Designing a minibinder for a Micromonospora Roadblock/LAMTOR2 protein

The target is a Roadblock/LAMTOR2 domain-containing protein from Micromonospora, possibly just one domain of it. Its site is a helical surface rich in small and nonpolar residues, bordered by loops bearing charged ones. All structures and binding outcomes here are computed predictions, untested by experiment.

Target sequence: MDVDTMVGTELLRLRRRRPEVAGAVLAGTDGLVIGSDLPGTEATHLAALAAAGFGVASRVATTVRRGAFQEALVRTAGGTVVTYPAGRDALLTLIADTTDDLEGLHAEARKVAHRAGSALDARPRAATPDAHAPLAHRPARTTLPRRTTHHTWSRPPIR

Starting binder, 90 residues: MSARDLLRLIRRLLRENRIRMRIERISPDTIRVTLRRFYRGRLYEQTREVDLRSYFGGEGISPEDGLFLLAANILAQVFNFIRKSERAAR

Co-folded model of the target and the binder:
Amino acid sequence: MDVDTMVGTELLRLRRRRPEVAGAVLAGTDGLVIGSDLPGTEATHLAALAAAGFGVASRVATTVRRGAFQEALVRTAGGTVVTYPAGRDALLTLIADTTDDLEGLHAEARKVAHRAGSALDARPRAATPDAHAPLAHRPARTTLPRRTTHHTWSRPPIR
Amino acid sequence: MSARDLLRLIRRLLRENRIRMRIERISPDTIRVTLRRFYRGRLYEQTREVDLRSYFGGEGISPEDGLFLLAANILAQVFNFIRKSERAAR
């Protein structure tokens, strides 16, 4: 079973078991959607927000030294949005229509996140462009190509 | 919190982690974001392409909201790059 089919199956199973789940997004920690039952732009927006929030929340967890990040929860007047780690590099985000009795939801969501994350972690890395490996081993020379781009948004301090 | 506040956070993270970011418009609808960092004696790089149509031009999305969401995606890429480069250096 390929990863795309597995992810779709897991999200469908989650909705069947937990009818209060109004939507779900599985996304990379880089904010890019892997799979979702939401319309495309909604999934993209939630994935971006959830991944940015995970970045901040995991730094909070590290700062306070109370163990690893387990979930981030946003409570609204009419529901709950929860983000869970899914393997090494992915996040499962749920929109639920309830604000109460979340222990059953957490338990099922963690199972889904674990299964999806394990499948994602088992994938060969060659199919995913990622520069997490070092480019160069000689730090004293930073002769990286000055690409002739006409646009740059980055603004390092000038002084 | 505005898009400007989020951009300010991004600039702080880039500075604190000595990350250079390059944004290239590679087509009318696509930008390429490249992050480079010298960390613990090695140079790291991450490149991602972002579809601007997901953020702008849609009905019901103000330009300000679109900019905020795009900035949130870029922030996620920056956090991801920091996390992965530090994991690789361990």

The binder's third helix initially lies across the target's His45, Leu49, Ala51, Ala52, Gly55 and Val56, and reaches its loop residues Thr29, Asp30, Arg88 and Asp89. Every substitution is in the binder, and each variant is made from and compared with the running best, beginning with the starting design.

1. Does predicted binding rise after R11E? Result: No, it stays flat. Arg11, in the binder's first helix, has no steady target contact, and glutamate only grazes the target's Trp153. The pose shifts and binder Gln46 meets target His132, but reversing a charge this peripheral seems to matter little. The starting design stays.

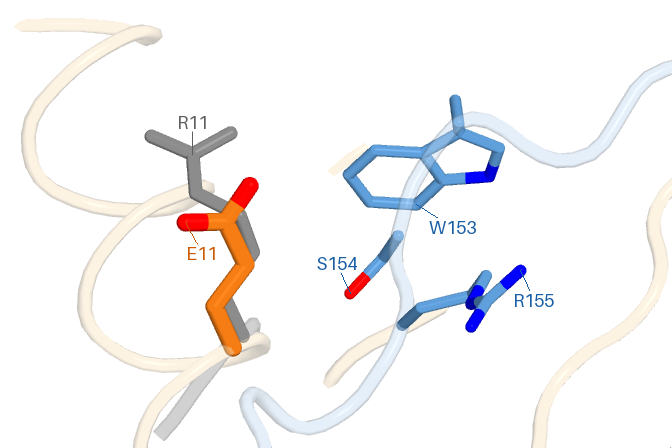
R11E near the target's Trp153, Ser154 and Arg155, with the old side chain gray, the new one orange and target residues blue. In every panel, a dashed line is a polar contact in that particular model; some don't hold up in repeat predictions, and the text doesn't count them.

2. Would the R42W variant outcompete the running best for the target? Result: Plausibly not; they look evenly matched in the prediction. Arg42, on the binder's third strand, rests against target Pro134, whereas tryptophan finds no lasting partner. Binder Ile23 also leaves target Trp153, suggesting that both contacts are dispensable. The substitution is not kept.

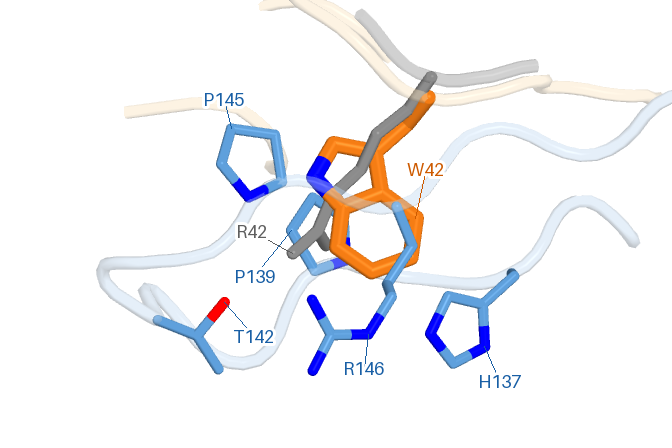
R42W with the target's His137, Pro139, Thr142, Pro145 and Arg146, the old binder overlaid on the new pose.

3. Is predicted binding lower or higher after N80V+A88G? Result: Lower. In the binder's third helix, Asn80 hydrogen-bonds to target Thr29 and lies against Thr29 and Asp30, while the binder's Ala88 has no steady contact. The variant cannot be placed reliably on the target. Valine cannot form that side-chain hydrogen bond and glycine can loosen a helix, so either may contribute. Both are dropped.

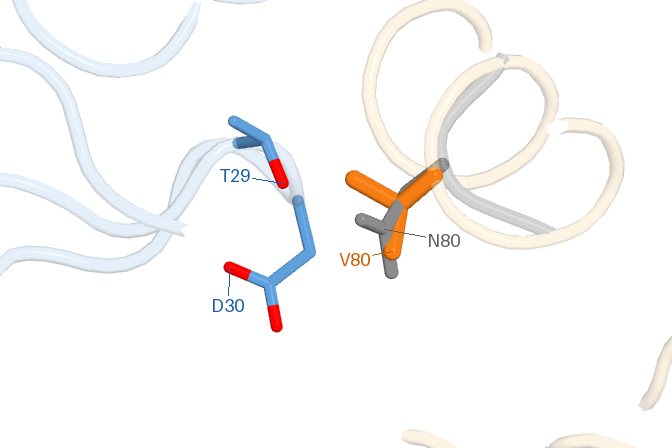
N80V with the target's Thr29 and Asp30, the variant overlaid on the earlier pose.

4. Does L7Y+R83H help or harm binding? Result: It is predicted to harm it, and no dependable pose emerges. Leu7, in the binder's first helix, touches target Trp153. Arg83, in the third, hydrogen-bonds to the target's Thr29 and Arg88 backbone and forms a salt bridge with its Asp89. Histidine, shorter and mostly neutral, probably cannot sustain this network, though Tyr7 may share the blame. Neither is kept.

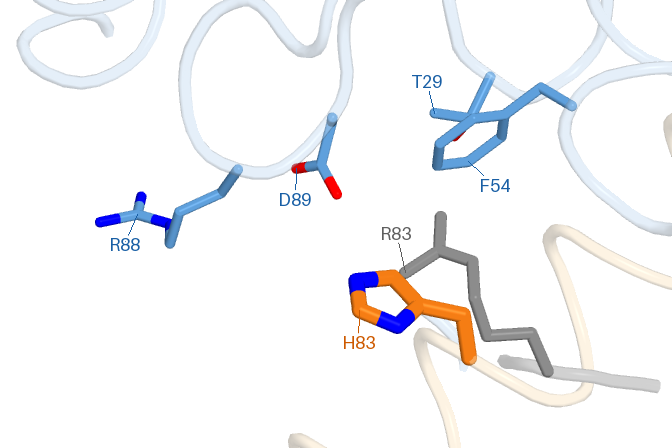
R83H with the target's Thr29, Phe54, Arg88 and Asp89.

5. Does modelled binding rise after N80F? Result: No, it falls. This substitution alone leaves the binder's placement uncertain. A bulky ring with no hydrogen-bonding group probably suits the polar spot beside target Thr29 and Asp30 poorly, which also fits the valine variant. Asn80 stays for this round.

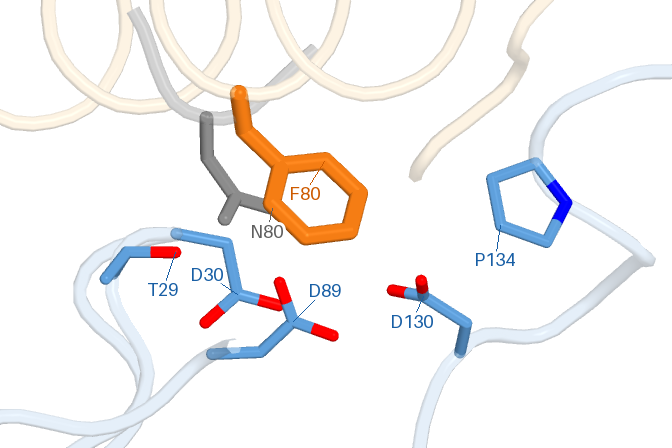
N80F with the target's Thr29, Asp30, Asp89, Asp130 and Pro134.

6. Would the L69Y variant outcompete the running best? Result: Yes, the prediction suggests it would. Tyrosine, in the binder's third helix, lies against target His45 and Leu49, just as leucine does. As the pose shifts, binder Asn73 gains a hydrogen bond to the backbone of target Asp30, binder Tyr55 moves its packing from target His45 to Thr44, and binder Ser54 loses its backbone bond to His45. The benefit may come from this resettling more than from the ring itself. L69Y is carried forward.

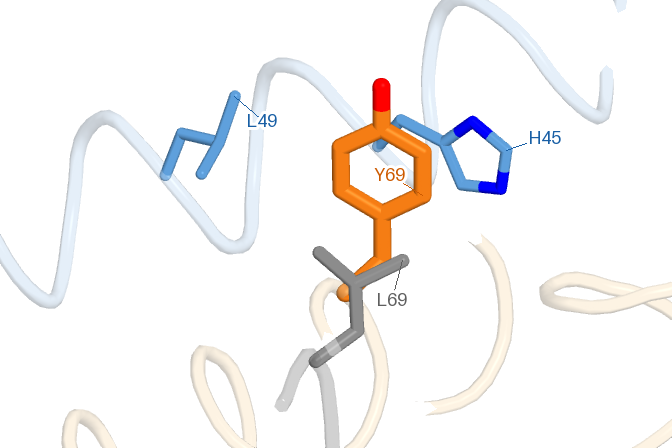
L69Y with the target's His45 and Leu49.

7. Is computed binding lower or higher after N80D? Result: Higher. Aspartate keeps the hydrogen bond to target Thr29 and the fit against Thr29 and Asp30, despite sitting near Asp30's like charge. The binder's Ala76 and Arg83 gain contact with target Ala52 and Phe54, respectively, while a few contacts elsewhere lapse. Together with the valine and phenylalanine variants, this suggests that position 80 needs a small polar side chain. N80D joins the running best.

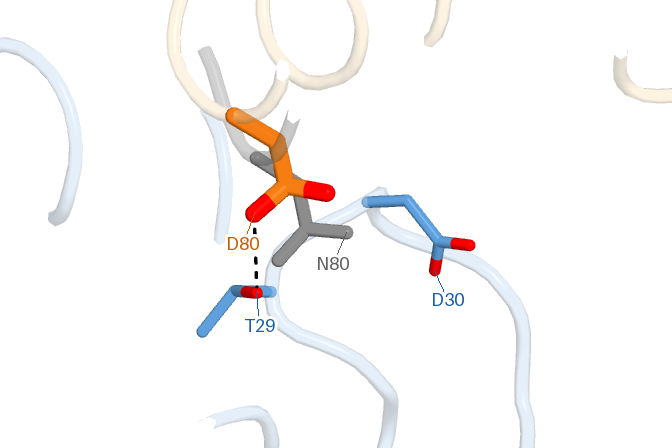
N80D with the target's Thr29 and Asp30.

8. Is Y55I a help or a harm to binding? Result: A harm, by prediction. Tyr55, in the binder's second helix, leans on target Thr44 and makes a backbone hydrogen bond with target His45. Isoleucine keeps only the hydrogen bond, and binder Asn73 loses its bonds to the backbone of target Asp30 and Gly31. The ring's reach probably helps seat the binder, so Tyr55 is retained.

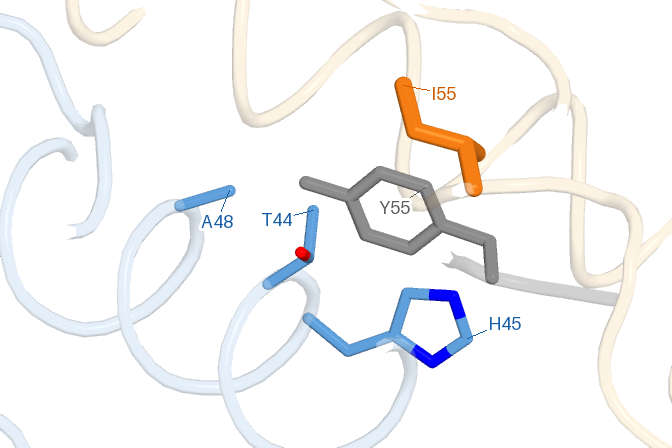
Y55I with the target's Thr44, His45 and Ala48.

9. Does expected binding rise after K84L? Result: No, it falls. Lys84, in the binder's third helix, lies along target Asp89 and Pro129, but leucine merely brushes Asp89. Binder Arg83 also slips off target Phe54. A long, positive side chain seems better suited to this acidic edge than a branched hydrocarbon. Lys84 is retained.

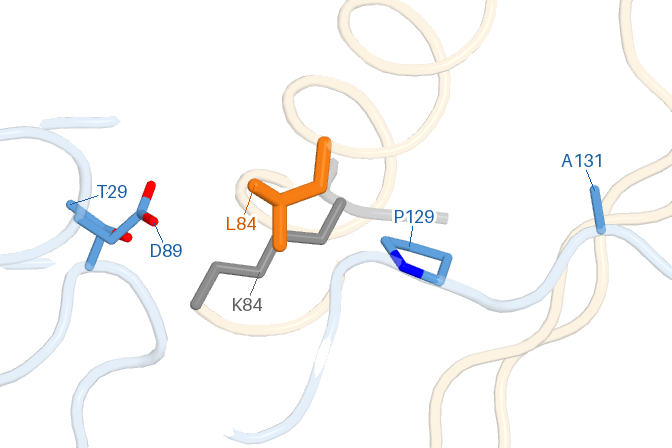
K84L with the target's Thr29, Asp89, Pro129 and Ala131.

10. Would the I10T+N73L variant outcompete the running best? Result: Yes, and by a large predicted margin. Position 10, in the binder's first helix, has no steady target contact before or after. In the third helix, Leu73 trades asparagine's hydrogen bonds to the target backbone for packing against target Gly31, Leu32 and Ala48. Binder Arg36 also reaches target Leu135. Covering that nonpolar patch is a plausible explanation, but neither substitution is tested alone. Both are carried forward.

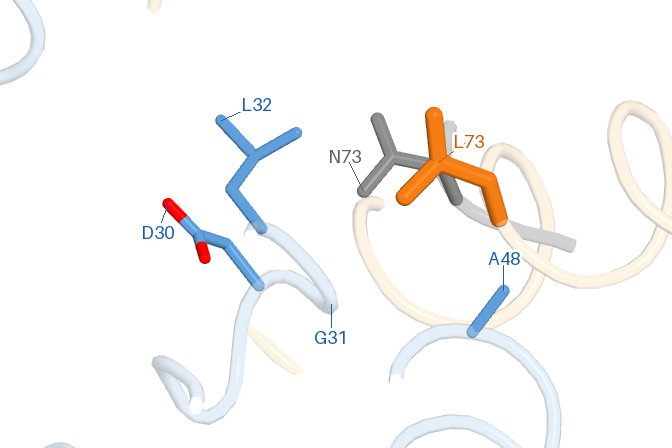
N73L with the target's Asp30, Gly31, Leu32 and Ala48.

11. Is predicted binding lower or higher after A76I? Result: Much lower. Ala76, midway along the binder's third helix, sits against target Ala51 and Ala52, and with isoleucine no trustworthy pose is found. Facing alanines let helices approach closely, so a larger, branched side chain probably forces them apart. Ala76 is retained.

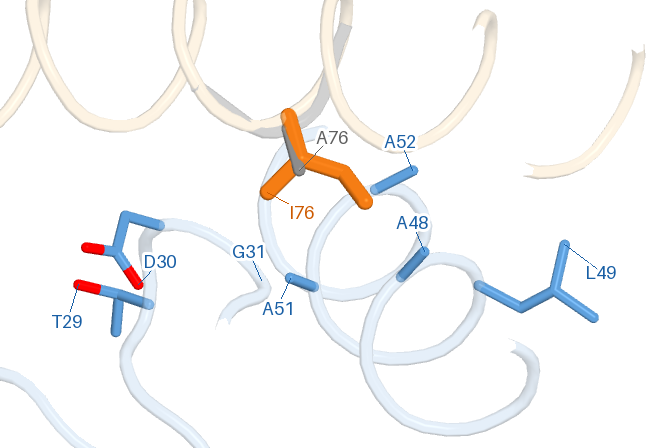
A76I with the target's Gly31, Ala48, Leu49, Ala51 and Ala52, the variant overlaid on the earlier pose.

12. Does Y69H+R87Q help or harm binding? Result: It harms modelled binding. Binder His69 still touches target His45 and Leu49 and adds a hydrogen bond to His45. Near the end of the third helix, however, Gln87 loses all of arginine's steady contacts, including a salt bridge to target Asp89 and a hydrogen bond to the backbone of target Arg88. That loss is the likelier cause, though the pairing leaves it unproven. Both are dropped.

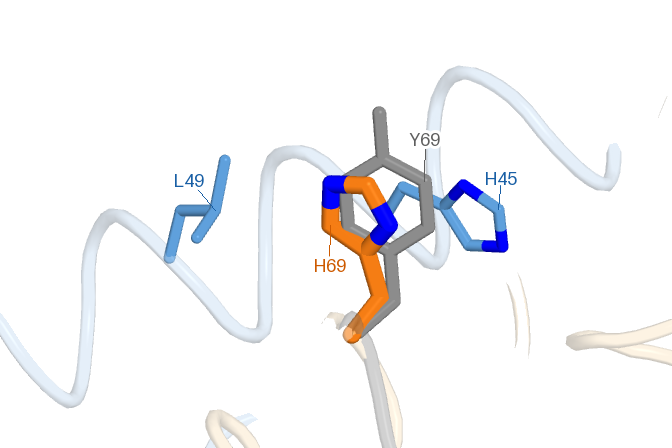
Y69H with the target's His45 and Leu49, the old binder overlaid on the new pose.

13. Does computed binding rise after L75I+A89F? Result: No, it stays level. Both sit in the binder's third helix. Leu75 presses on target Ala52, which isoleucine only skims, and binder position 89 has no steady contact either way. Binder Gln77 gains a hydrogen bond to the backbone of target Asp30, while binder Arg36 leaves target Leu135. These small changes may offset each other, and the running best stands.

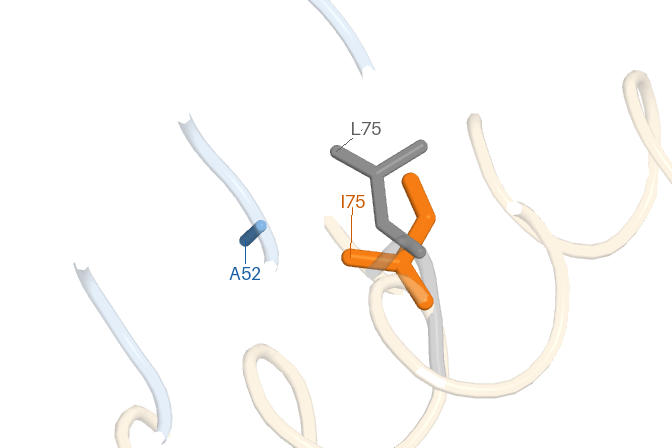
L75I with the target's Ala52.

14. Would the Y69A+F79K variant outcompete the running best? Result: Plausibly not; their predicted binding is about equal. In the binder's third helix, Ala69 keeps target His45 but loses Leu49, and Lys79 keeps target Gly55 but loses Val56. Binder Phe68 takes over Leu49, and binder Phe81 and Lys84 meet target Pro129, while some other packing disappears. Neighbors may be compensating, and neither ring appears essential. The pair is not kept.

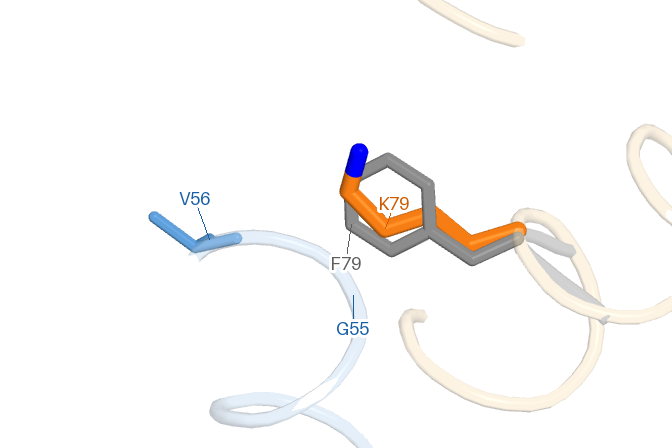
F79K with the target's Gly55 and Val56, the old binder overlaid on the new pose.

15. Is expected binding lower or higher after G41L+R48D? Result: Lower. Position 41, in a binder loop, has no steady target contact in either form. On the third strand, Arg48 forms a salt bridge with target Asp30, whereas Asp48 puts a like charge there, although it hydrogen-bonds to target Thr142. Trading attraction for repulsion is a likely cause, but replacing a flexible loop glycine could also cost something. Neither is kept.

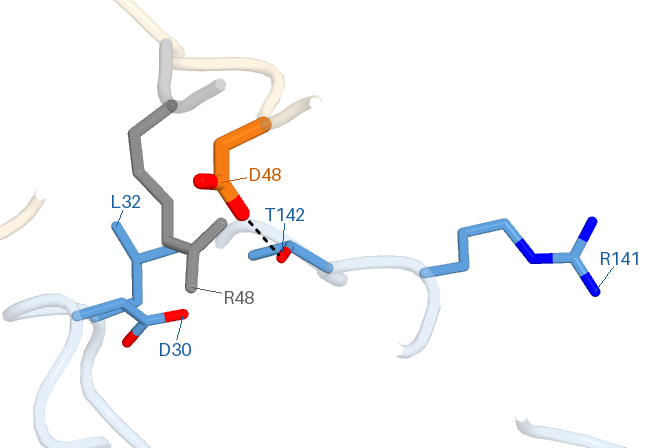
R48D with the target's Asp30, Leu32, Arg141 and Thr142.

The best design overall is the starting binder with I10T+L69Y+N73L+N80D. It has a confidently modelled interface and is predicted to bind far better than the start.

Final sequence: MSARDLLRLTRRLLRENRIRMRIERISPDTIRVTLRRFYRGRLYEQTREVDLRSYFGGEGISPEDGLFYLAALILAQVFDFIRKSERAAR

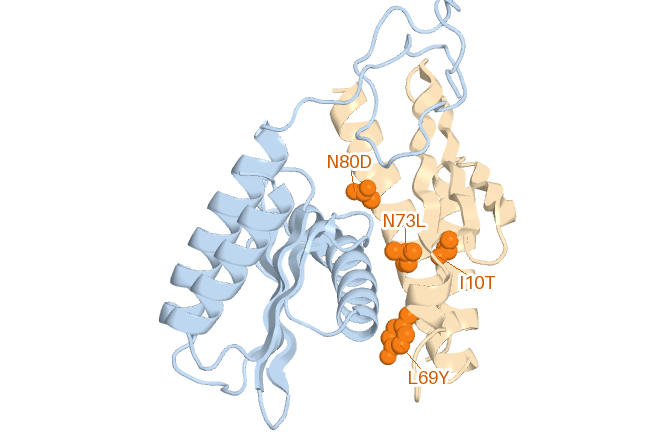
The final complex, with the target pale blue, the binder pale orange and side chains that differ from the start as orange spheres.

What does this target want from a binder? The predictions favor an interface carried by the binder's third helix, with a small alanine at 76 against target Ala51 and Ala52. They favor leucine at 73, seen only together with Thr10, over target Gly31, Leu32 and Ala48. Binder position 80 does best with a small polar side chain, especially aspartate, bonded to target Thr29. Long, positive side chains are favored at binder positions 83, 84 and 87 around target Asp89, and at 48 opposite target Asp30, although only 84 is tested alone. Binder Tyr55 supports the pose at target Thr44. Tyrosine beats leucine at binder position 69, but that position, like 75 and 79, appears to have some latitude. The predictions argue against bulk at 76, nonpolar side chains at 80 or 84, and probably a negative charge at 48.